Engineer: The target is a DUF4258 domain-containing protein from Planctomycetia: MRHRFLWDDEPDIGNVDHIAEHGLTTDDVESAFEDIQKHTTSRSSGRPAIWGVTDDGRMIFVAYEVIDKDENLIYVHTAFEKESD

The starting binder is a nanobody: EVQLVESGGGVVQPGGSLRLSCAASGSSISKAIMAWYRQAPGKQRELVALIMRNGLTYSADSVKGRFTISRVNAKDTVYLQMNSLRPEDTALYYCYMIPREGSPSFTYWGQGTLVTVSS

Computed backbone of the complex, before any changes:
């Protein structure tokens, strides 16, 4: 089942600008949900999270919440690329 | 500290109407996504309606056409107008706030207001 995304593009305070601070677009995040490697939990918030691979091969962490379970609608709180050692 | 206080719940007959209010303090709702959720006994909490910062709304299919979410930013208050109430709408109704994004990511719940739809 495909995920639906609630993207908030309000400058500075919405989730679009927040993930952009980490060099990620909404397309990056949506593509990672099509290639989930691991389901996990965000340590800082306890929210559901994934590790997924973007279309261009980057491994990213995405923490989100389920807004409407029946419609598979989610709100992404943060996303960032896996750090190299 | 952000606090959300719901009010307006009560007992109403099927077909009746209620208006719920959620007063926010400690933060302006103008910079927040606001929502109403509900939880009936023995069921999972579910979305009822959500309103974006720009006024766009989303409603769950089960209440579409009967419930309307609105906001008055100058009062820091969000409302849920509930019409054509049914017994299955009986639940504890919670106000929910997604403020600006940050690290850590905070969201806030109210204490809930009880709506009972009974003949």
């Amino acid at each position: 089942m495909r995920h639906r995304f609630l993207w908030d593009d309000e400058p500075d305070i919405g989730n679009v600008d927040h993930i952009a601070e980490h060099g990620l677009t909404t397309d990056d995040v949506e593509s990672a949900f099509e290639d989930i490697q691991k389901h996990t939990t965000s340590r800082s918030s306890g929210r559901p999270a994934i590790w997924g691979v973007t279309d261009d091969g980057r491994m990213i962490f995405v923490a989100y919440e389920v807004i409407d379970k029946d419609e598979n609608l989610i709100y992404v709180h943060t996303a960032f690329e896996k750090e190299s050692d | 500290e952000v606090q959300l206080v719901e009010s307006g719940g009560g007992v109403v007959q099927p077909g009746g109407s209620l208006r719920l209010s959620c007063a926010a303090s400690g933060s302006s709702i103008s910079k927040a996504i606001m929502a109403w959720y509900r939880q009936a006994p023995g069921k999972q909490r579910e979305l009822v309606a959500l309103i974006m910062r720009n006024g766009l709304t989303y409603s769950a299919d089960s209440v579409k056409g009967r419930f309307t979410i609105s906001r008055v930013n100058a009062k820091d208050t969000v409302y849920l107008q509930m019409n054509s109430l049914r017994p299955e709408d009986t639940a504890l109704y919670y106000c929910y706030m997604i403020p600006r994004e940050g690290s850590p990511s905070f969201t806030y719940w109210g204490q809930g207001t009880l709506v009972t739809v009974s003949s």

Where does it sit?

Analyst: On target strands carrying Leu6, Glu65, Ile67, Tyr75 and His77, and on the neighboring stretch from Asp8 to His18. All three CDRs and some framework residues take part. Numbering is sequential along each chain, not an antibody scheme. Every structure and effect here comes from computation rather than measurement.

Engineer: The binder's CDR3 Tyr96 packs against and hydrogen-bonds to target Glu65. Does Y96K improve recognition?

Analyst: No, predicted recognition is far worse, and no reliable pose emerges. Lysine complements the charge, but probably cannot replace the ring's shape and packing.

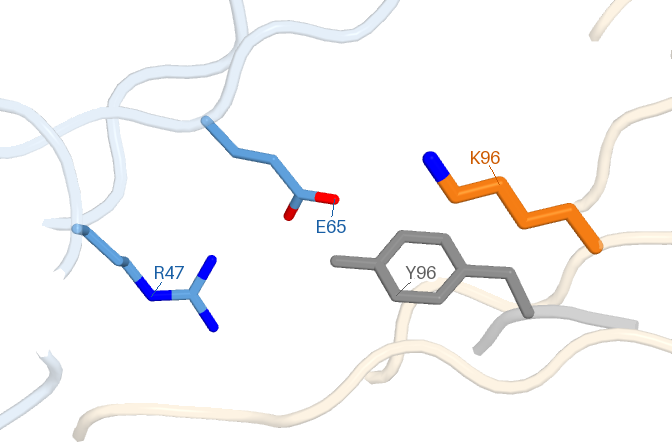
Y96K near target Arg47 and Glu65, with the old side chain gray, the new one orange and target residues blue. These views use one predicted model apiece and draw its polar contacts as dashes; the text counts only contacts that most of the models share.

Engineer: In CDR2, Leu50 and Met52 touch target Leu6, with Met52 also on Asp8. In CDR3, Glu101 hydrogen-bonds to target Ile13, Tyr75 and His77, and Ser105 to His77. Would I regret ordering L50I+M52S+E101D+S105I?

Analyst: Probably; predicted binding falls sharply, leaving no dependable pose. Shorter side chains at 52 and 101 may miss their partners, but no single change can be blamed.

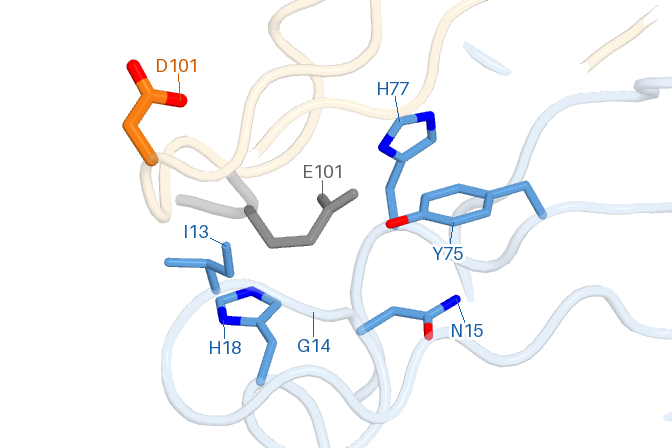
E101D laid onto the earlier pose, near target Ile13, His18, Tyr75 and His77.

Engineer: Suppose we introduce M52N+R53P+Y58E+G102D. Met52 and Arg53 meet target Asp8, the arginine through a salt bridge. Tyr58 hydrogen-bonds to target Asp68, and Gly102 grazes His18. What happens?

Analyst: Binding would likely weaken greatly, and the placement becomes uncertain. Glu58 would face another acid, and proline may distort CDR2.

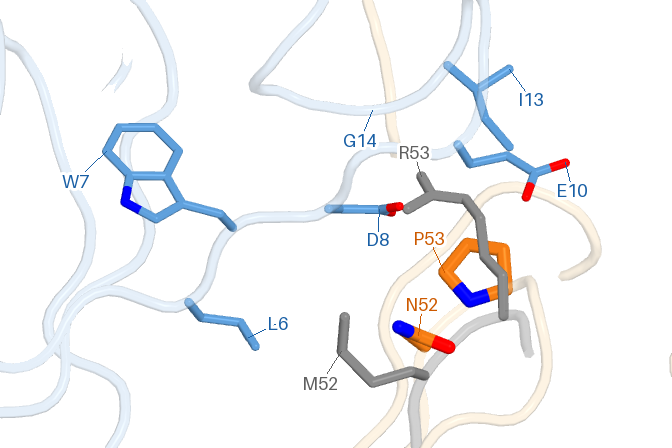
R53P and M52N near target Leu6, Asp8, Glu10 and Ile13.

Engineer: Is E101V+G102L+S105D+T107A tighter or looser? Glu101 and Ser105 both bond to target His77, while Gly102 skims His18 and Thr107 skims Arg47, Glu65 and His77.

Analyst: Looser, as modelled. Val101 still packs on target His18, Tyr75 and His77, and Leu102 reaches His18, but the hydrogen bonds from 101 and 105 disappear. CDR3 may sit less well.

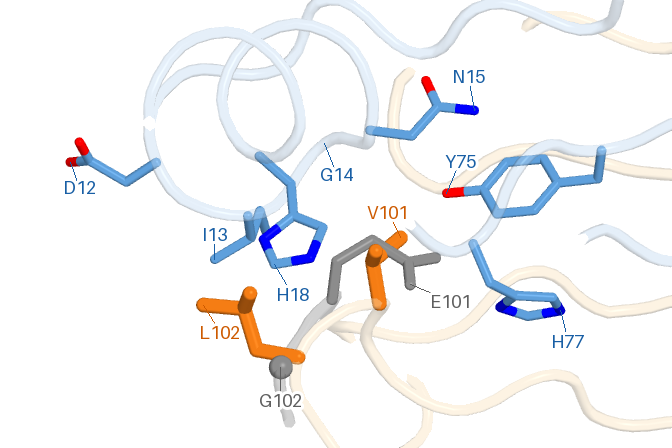
E101V and G102L near target Ile13, His18, Tyr75 and His77.

Engineer: Lys31 in CDR1 rests on target Ile13. In which direction does K31E push binding?

Analyst: Upward, by prediction, making this the best design so far. Glu31 rests on the same isoleucine, so the contacts don't explain the gain.

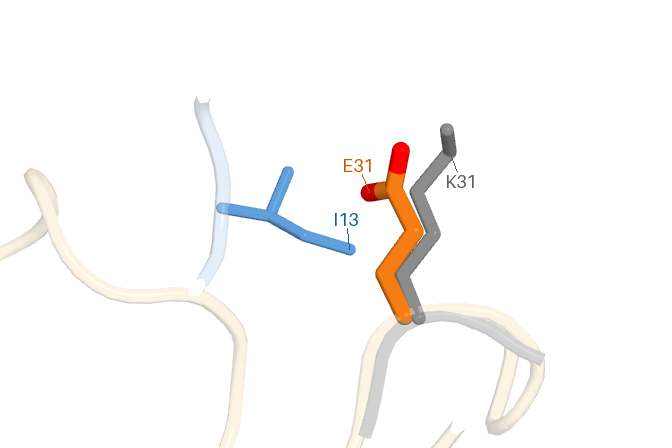
K31E beside target Ile13.

Engineer: With Glu31 in place, does M52L+R53I+S103G improve recognition? Met52 touches target Leu6 and Asp8, Arg53 pairs with Asp8 and packs on Glu10 and Ile13, and Ser103 has no stable partner.

Analyst: Yes, predicted recognition improves, and these changes carry forward. Leu52 stays on Asp8. Ile53 keeps the packing and trades the salt bridge for a backbone hydrogen bond to Asp8, while binder Asn54 gains bonds to Asp8 and Asp9. CDR2 may fit this loop more closely, despite contacts lost elsewhere.

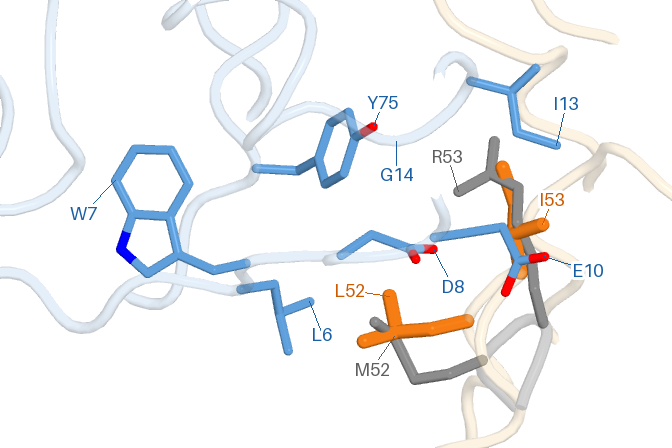
R53I and M52L near target Leu6, Asp8, Glu10 and Ile13.

Engineer: Leu52 now lies on target Asp8, Tyr96 on Glu65, and Glu101 bonds to Tyr75 and His77. Is L52D+Y96S+E101Y an order I'd regret?

Analyst: Probably; expected binding is far worse, without a credible pose. Asp52 may repel Asp8, and serine removes the ring beside Glu65.

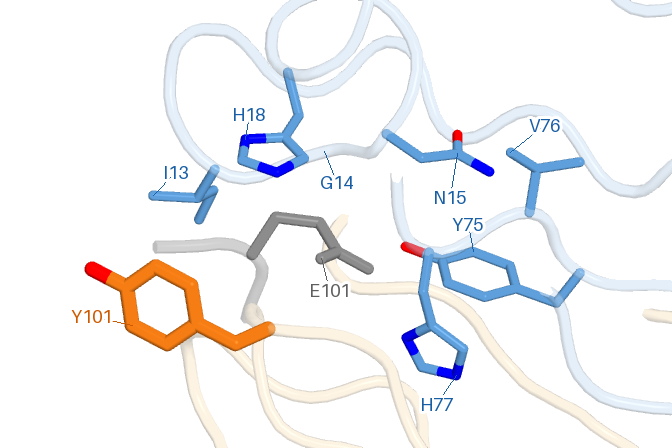
E101Y laid onto the earlier pose, near target Ile13, His18, Tyr75 and His77.

Engineer: Gly102 only brushes target His18. What would G102L alone do?

Analyst: It would probably weaken binding. Leu102 finds no lasting partner, and Glu101 loses its backbone bond to target Ile13. Glycine may allow a loop shape that larger residues disfavor.

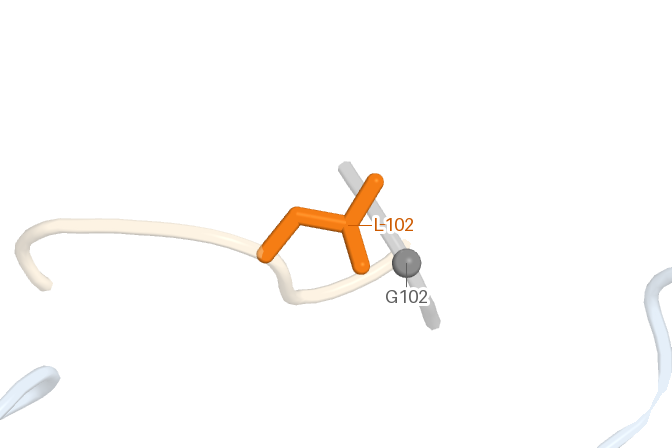
G102L, with the old binder laid onto the new pose and no target residue close enough to draw.

Engineer: Leu52 and Ile53 contact target Asp8, Tyr58 bonds to Asp68, and Ser105 now makes a backbone bond to Arg47. Is L52R+I53N+Y58I+S105W tighter or looser?

Analyst: Much looser in the prediction, with no settled pose. Isoleucine cannot make Tyr58's bond and tryptophan may crowd the target, though neither is tested alone.

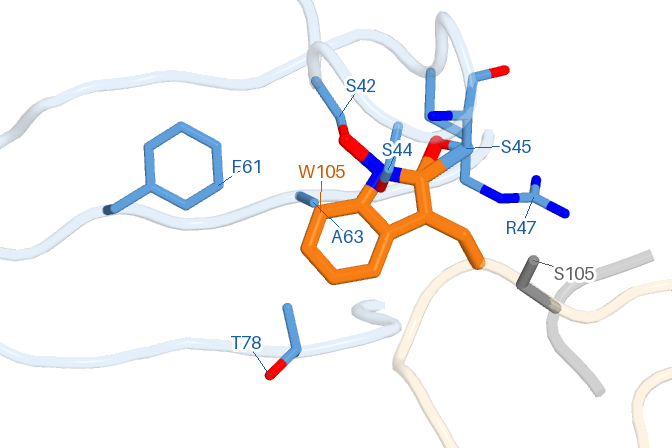
S105W near target Ser44, Ser45, Arg47 and Phe61.

Engineer: Glu31 touches target Ile13, Ile33 touches Tyr75, and Tyr96 bonds to Glu65. Which way does E31D+I33W+Y96F push binding?

Analyst: Steeply downward, by prediction, and no trustworthy pose remains. Phenylalanine lacks the hydroxyl that Glu65 accepts a bond from, and Trp33 may be too bulky.

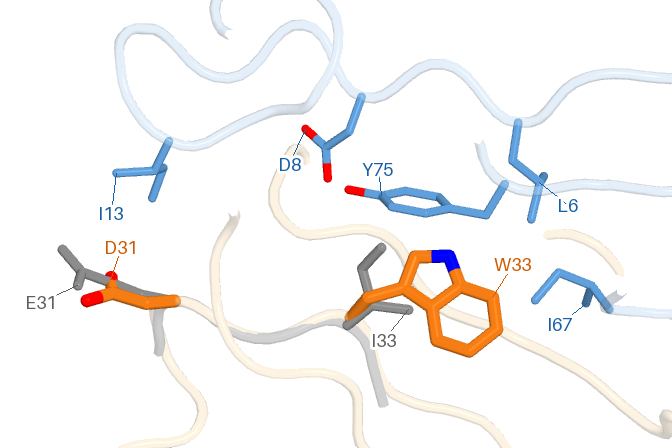
I33W and E31D near target Leu6, Ile13 and Tyr75.

Engineer: Does L52M+I98T+S105G improve recognition? Leu52 packs on target Asp8, Ile98 lightly touches Glu65, Ile67 and His77, and Ser105 bonds to Arg47.

Analyst: No, modelled recognition worsens greatly. Met52 reaches target Leu6 and Trp7, and Thr98 bonds to Arg47 and His77. However, Gly105 disengages, Tyr96 stops packing on Glu65, and Glu101 loses its backbone bond to Ile13. The new contacts apparently don't compensate.

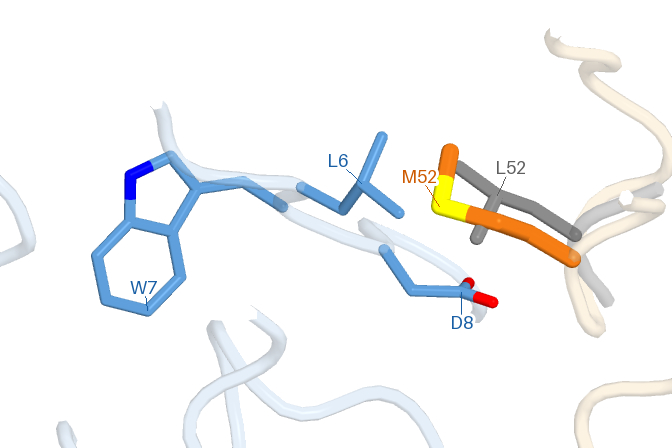
L52M near target Leu6, Trp7 and Asp8.

Engineer: Would I regret E101L+G102T+S105D? Glu101 bonds to target Ile13, Tyr75 and His77, Gly102 grazes His18, and Ser105 bonds to Arg47.

Analyst: Probably; predicted binding gets worse. Neither Leu101 nor Thr102 holds a contact, and Asp105 merely brushes target Ser44 and Ser45. The CDR3 tip seems to pull away.

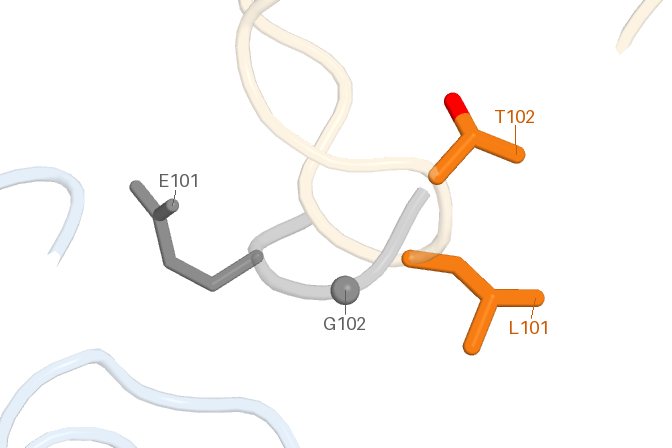
E101L and G102T, with the old binder laid onto the new pose and no target residue close enough to draw.

Engineer: Glu31 and Ile53 both pack on target Ile13, and Leu50 on Leu6 and Ile67. What if we introduce E31Y+L50F+I53L?

Analyst: Binding would likely weaken a lot. The new residues keep the old contacts, and Phe50 adds target Leu73, yet Glu101 loses its bonds to Ile13, Tyr75 and His77. Added bulk may displace CDR3.

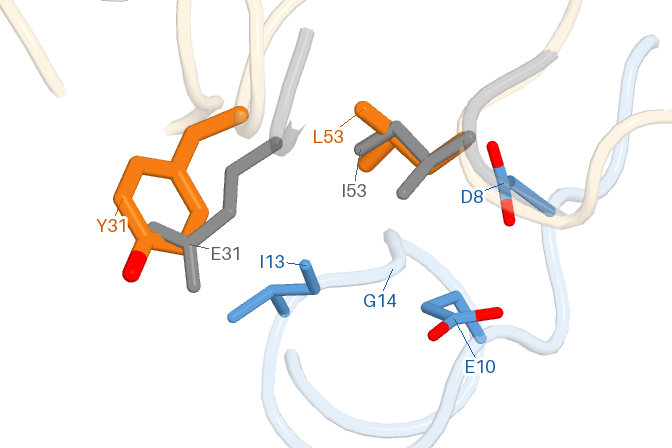
I53L and E31Y near target Asp8, Glu10 and Ile13.

Engineer: Ser105 has that backbone bond to target Arg47. Is S105D alone tighter or looser?

Analyst: Neither; predicted affinity about matches the best design so far, so serine stays. Asp105 keeps the bond and adds a salt bridge to Arg47, perhaps offset by the cost of shedding water.

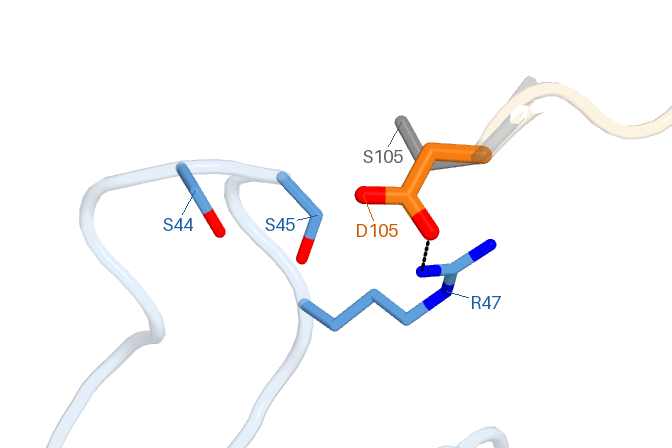
S105D near target Ser44, Ser45 and Arg47.

Engineer: Where does L52W+Y96P+E101Y+T107L push binding? Leu52 meets target Asp8, Tyr96 meets Glu65, Glu101 bonds to Tyr75 and His77, and Thr107 skims Arg47 and Glu65.

Analyst: Far downward, as computed, with no convincing pose. Proline removes the Glu65 bond and may disrupt its own strand, while the new rings may not fit.

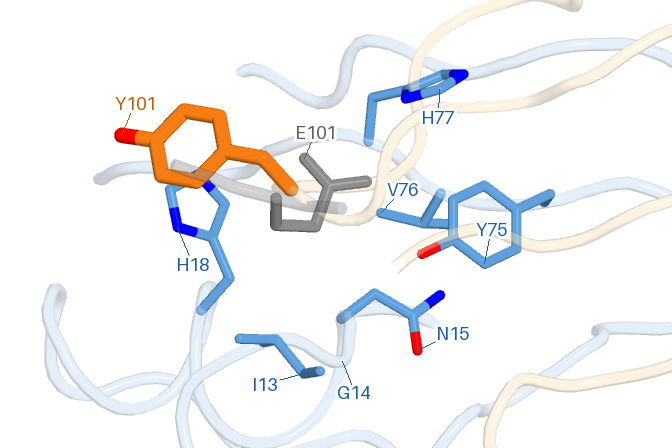
E101Y laid onto the earlier pose, near target Asn15, His18, Tyr75 and His77.

Engineer: Does I29V+L56N+E101V+S105D improve recognition? Ile29 and Leu56 have no regular target partners, Glu101 bonds to target Ile13, Tyr75 and His77, and Ser105 to Arg47.

Analyst: Yes, predicted recognition improves, giving a new best design so far. Val101 keeps the backbone bond to Ile13 and packs on Ile13 and His18. Asp105 retains the Arg47 backbone bond, and Ile98 regains target Tyr75. Val29 and Asn56 stay out of contact. Val101 and Asp105 also appear in the weaker mutant with Leu102 and Ala107, so context seems to matter.

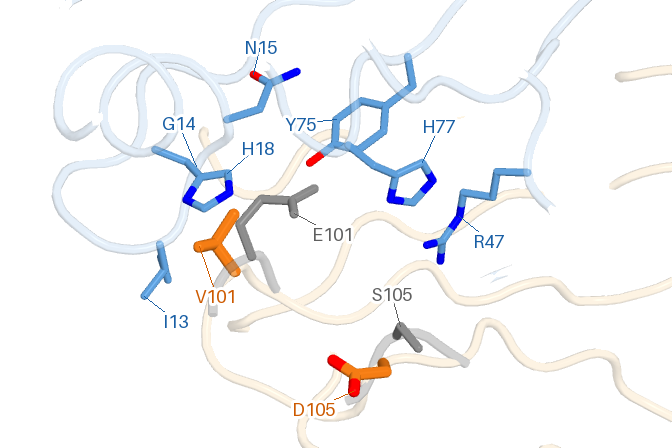
E101V and S105D near target Ile13, His18, Arg47 and Tyr75.

Engineer: On that background, would I regret E31K+F106Y+T107A? Glu31 touches target Ile13, Phe106 has no steady partner, and Thr107 grazes Arg47, Glu65 and His77.

Analyst: Probably; expected binding drops heavily. Lys31 still touches Ile13, but Val101 loses its backbone bond there, and Tyr96 and Ile98 lose packing. Undoing K31E plausibly contributes, though the other changes could too.

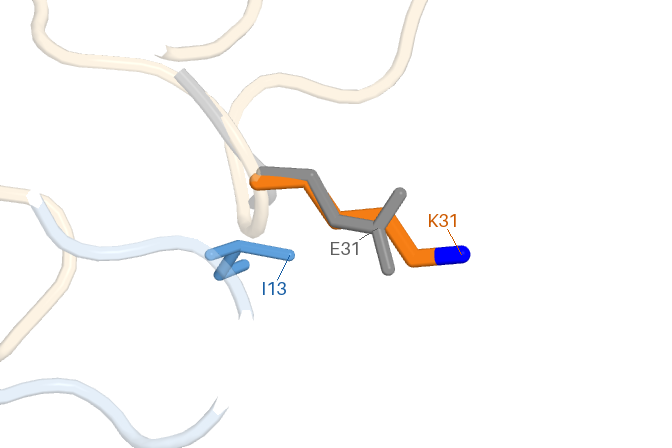
E31K beside target Ile13.

Engineer: Glu31 and Val101 contact target Ile13, and Tyr96 bonds to Glu65. Suppose we introduce E31W+Y96R+V101L?

Analyst: Binding would probably weaken greatly. The pose shifts, and although Arg96 forms a salt bridge with Glu65, Leu101 keeps only target His18 and Asp105 loses Arg47. As with lysine, opposite charge seems a poor substitute for tyrosine.

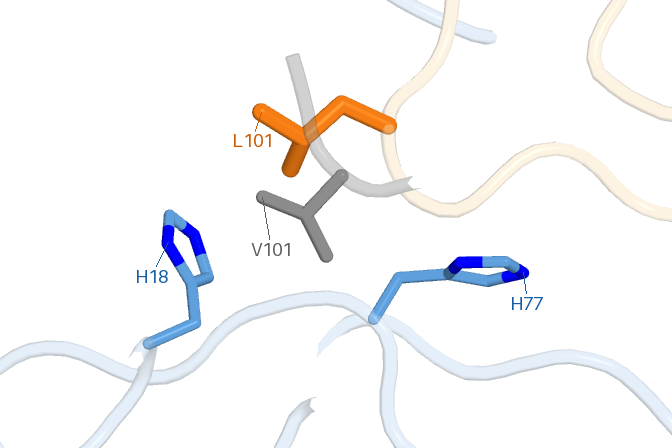
V101L near target His18 and His77, with the old binder laid onto the new pose.

Engineer: Leu50 packs on target Leu6, Leu52 and Ile53 on Asp8, and Val101 on Ile13 and His18. Is L50G+L52Y+I53L+V101F tighter or looser?

Analyst: Far looser by prediction, with no clear pose. Glycine strips away the packing on Leu6, and the aromatics may crowd their sites.

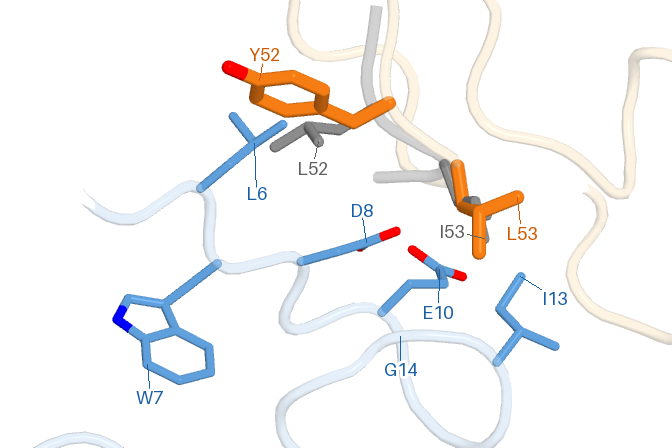
I53L and L52Y near target Leu6, Asp8, Glu10 and Ile13.

Engineer: Which design is best overall?

Analyst: The one combining K31E, M52L+R53I+S103G and I29V+L56N+E101V+S105D. Its modelled interface is confident, and it is predicted to bind far better than the start: EVQLVESGGGVVQPGGSLRLSCAASGSSVSEAIMAWYRQAPGKQRELVALILINGNTYSADSVKGRFTISRVNAKDTVYLQMNSLRPEDTALYYCYMIPRVGGPDFTYWGQGTLVTVSS

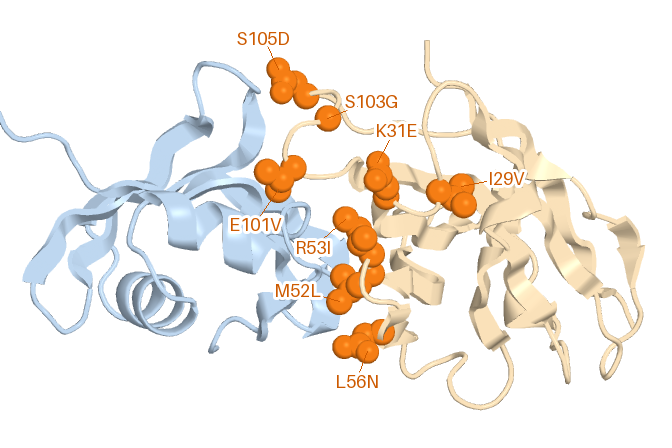
The whole final complex, with the target pale blue, the binder pale orange and side chains that differ from the start as orange spheres.

Engineer: So what does this target want from a binder?

Analyst: The predictions favor tyrosine at binder position 96, packing against and bonding to target Glu65. Along the strands, they retain Ile33 and Ile98 on target Tyr75, Leu47 and Tyr37 on Ile67, Leu50 on Leu6, and Tyr58 on Asp68, although none of these is tested alone.

At the target's Asp8 to Ile13 loop, they favor Glu31 over lysine, and aliphatic Leu52 and Ile53 alongside hydrogen bonds from Asn54 and the CDR2 backbone. In CDR3, they favor valine or glutamate at 101 with its backbone bonded to target Ile13, glycine at 102, and serine or aspartate at 105 beside Arg47.

They argue against replacing Tyr96, enlarging Gly102 or giving up backbone bonds for an extra salt bridge. New aromatics at 31, 33, 50, 52, 101 and 105 also look unfavorable, though that evidence comes only from combined changes.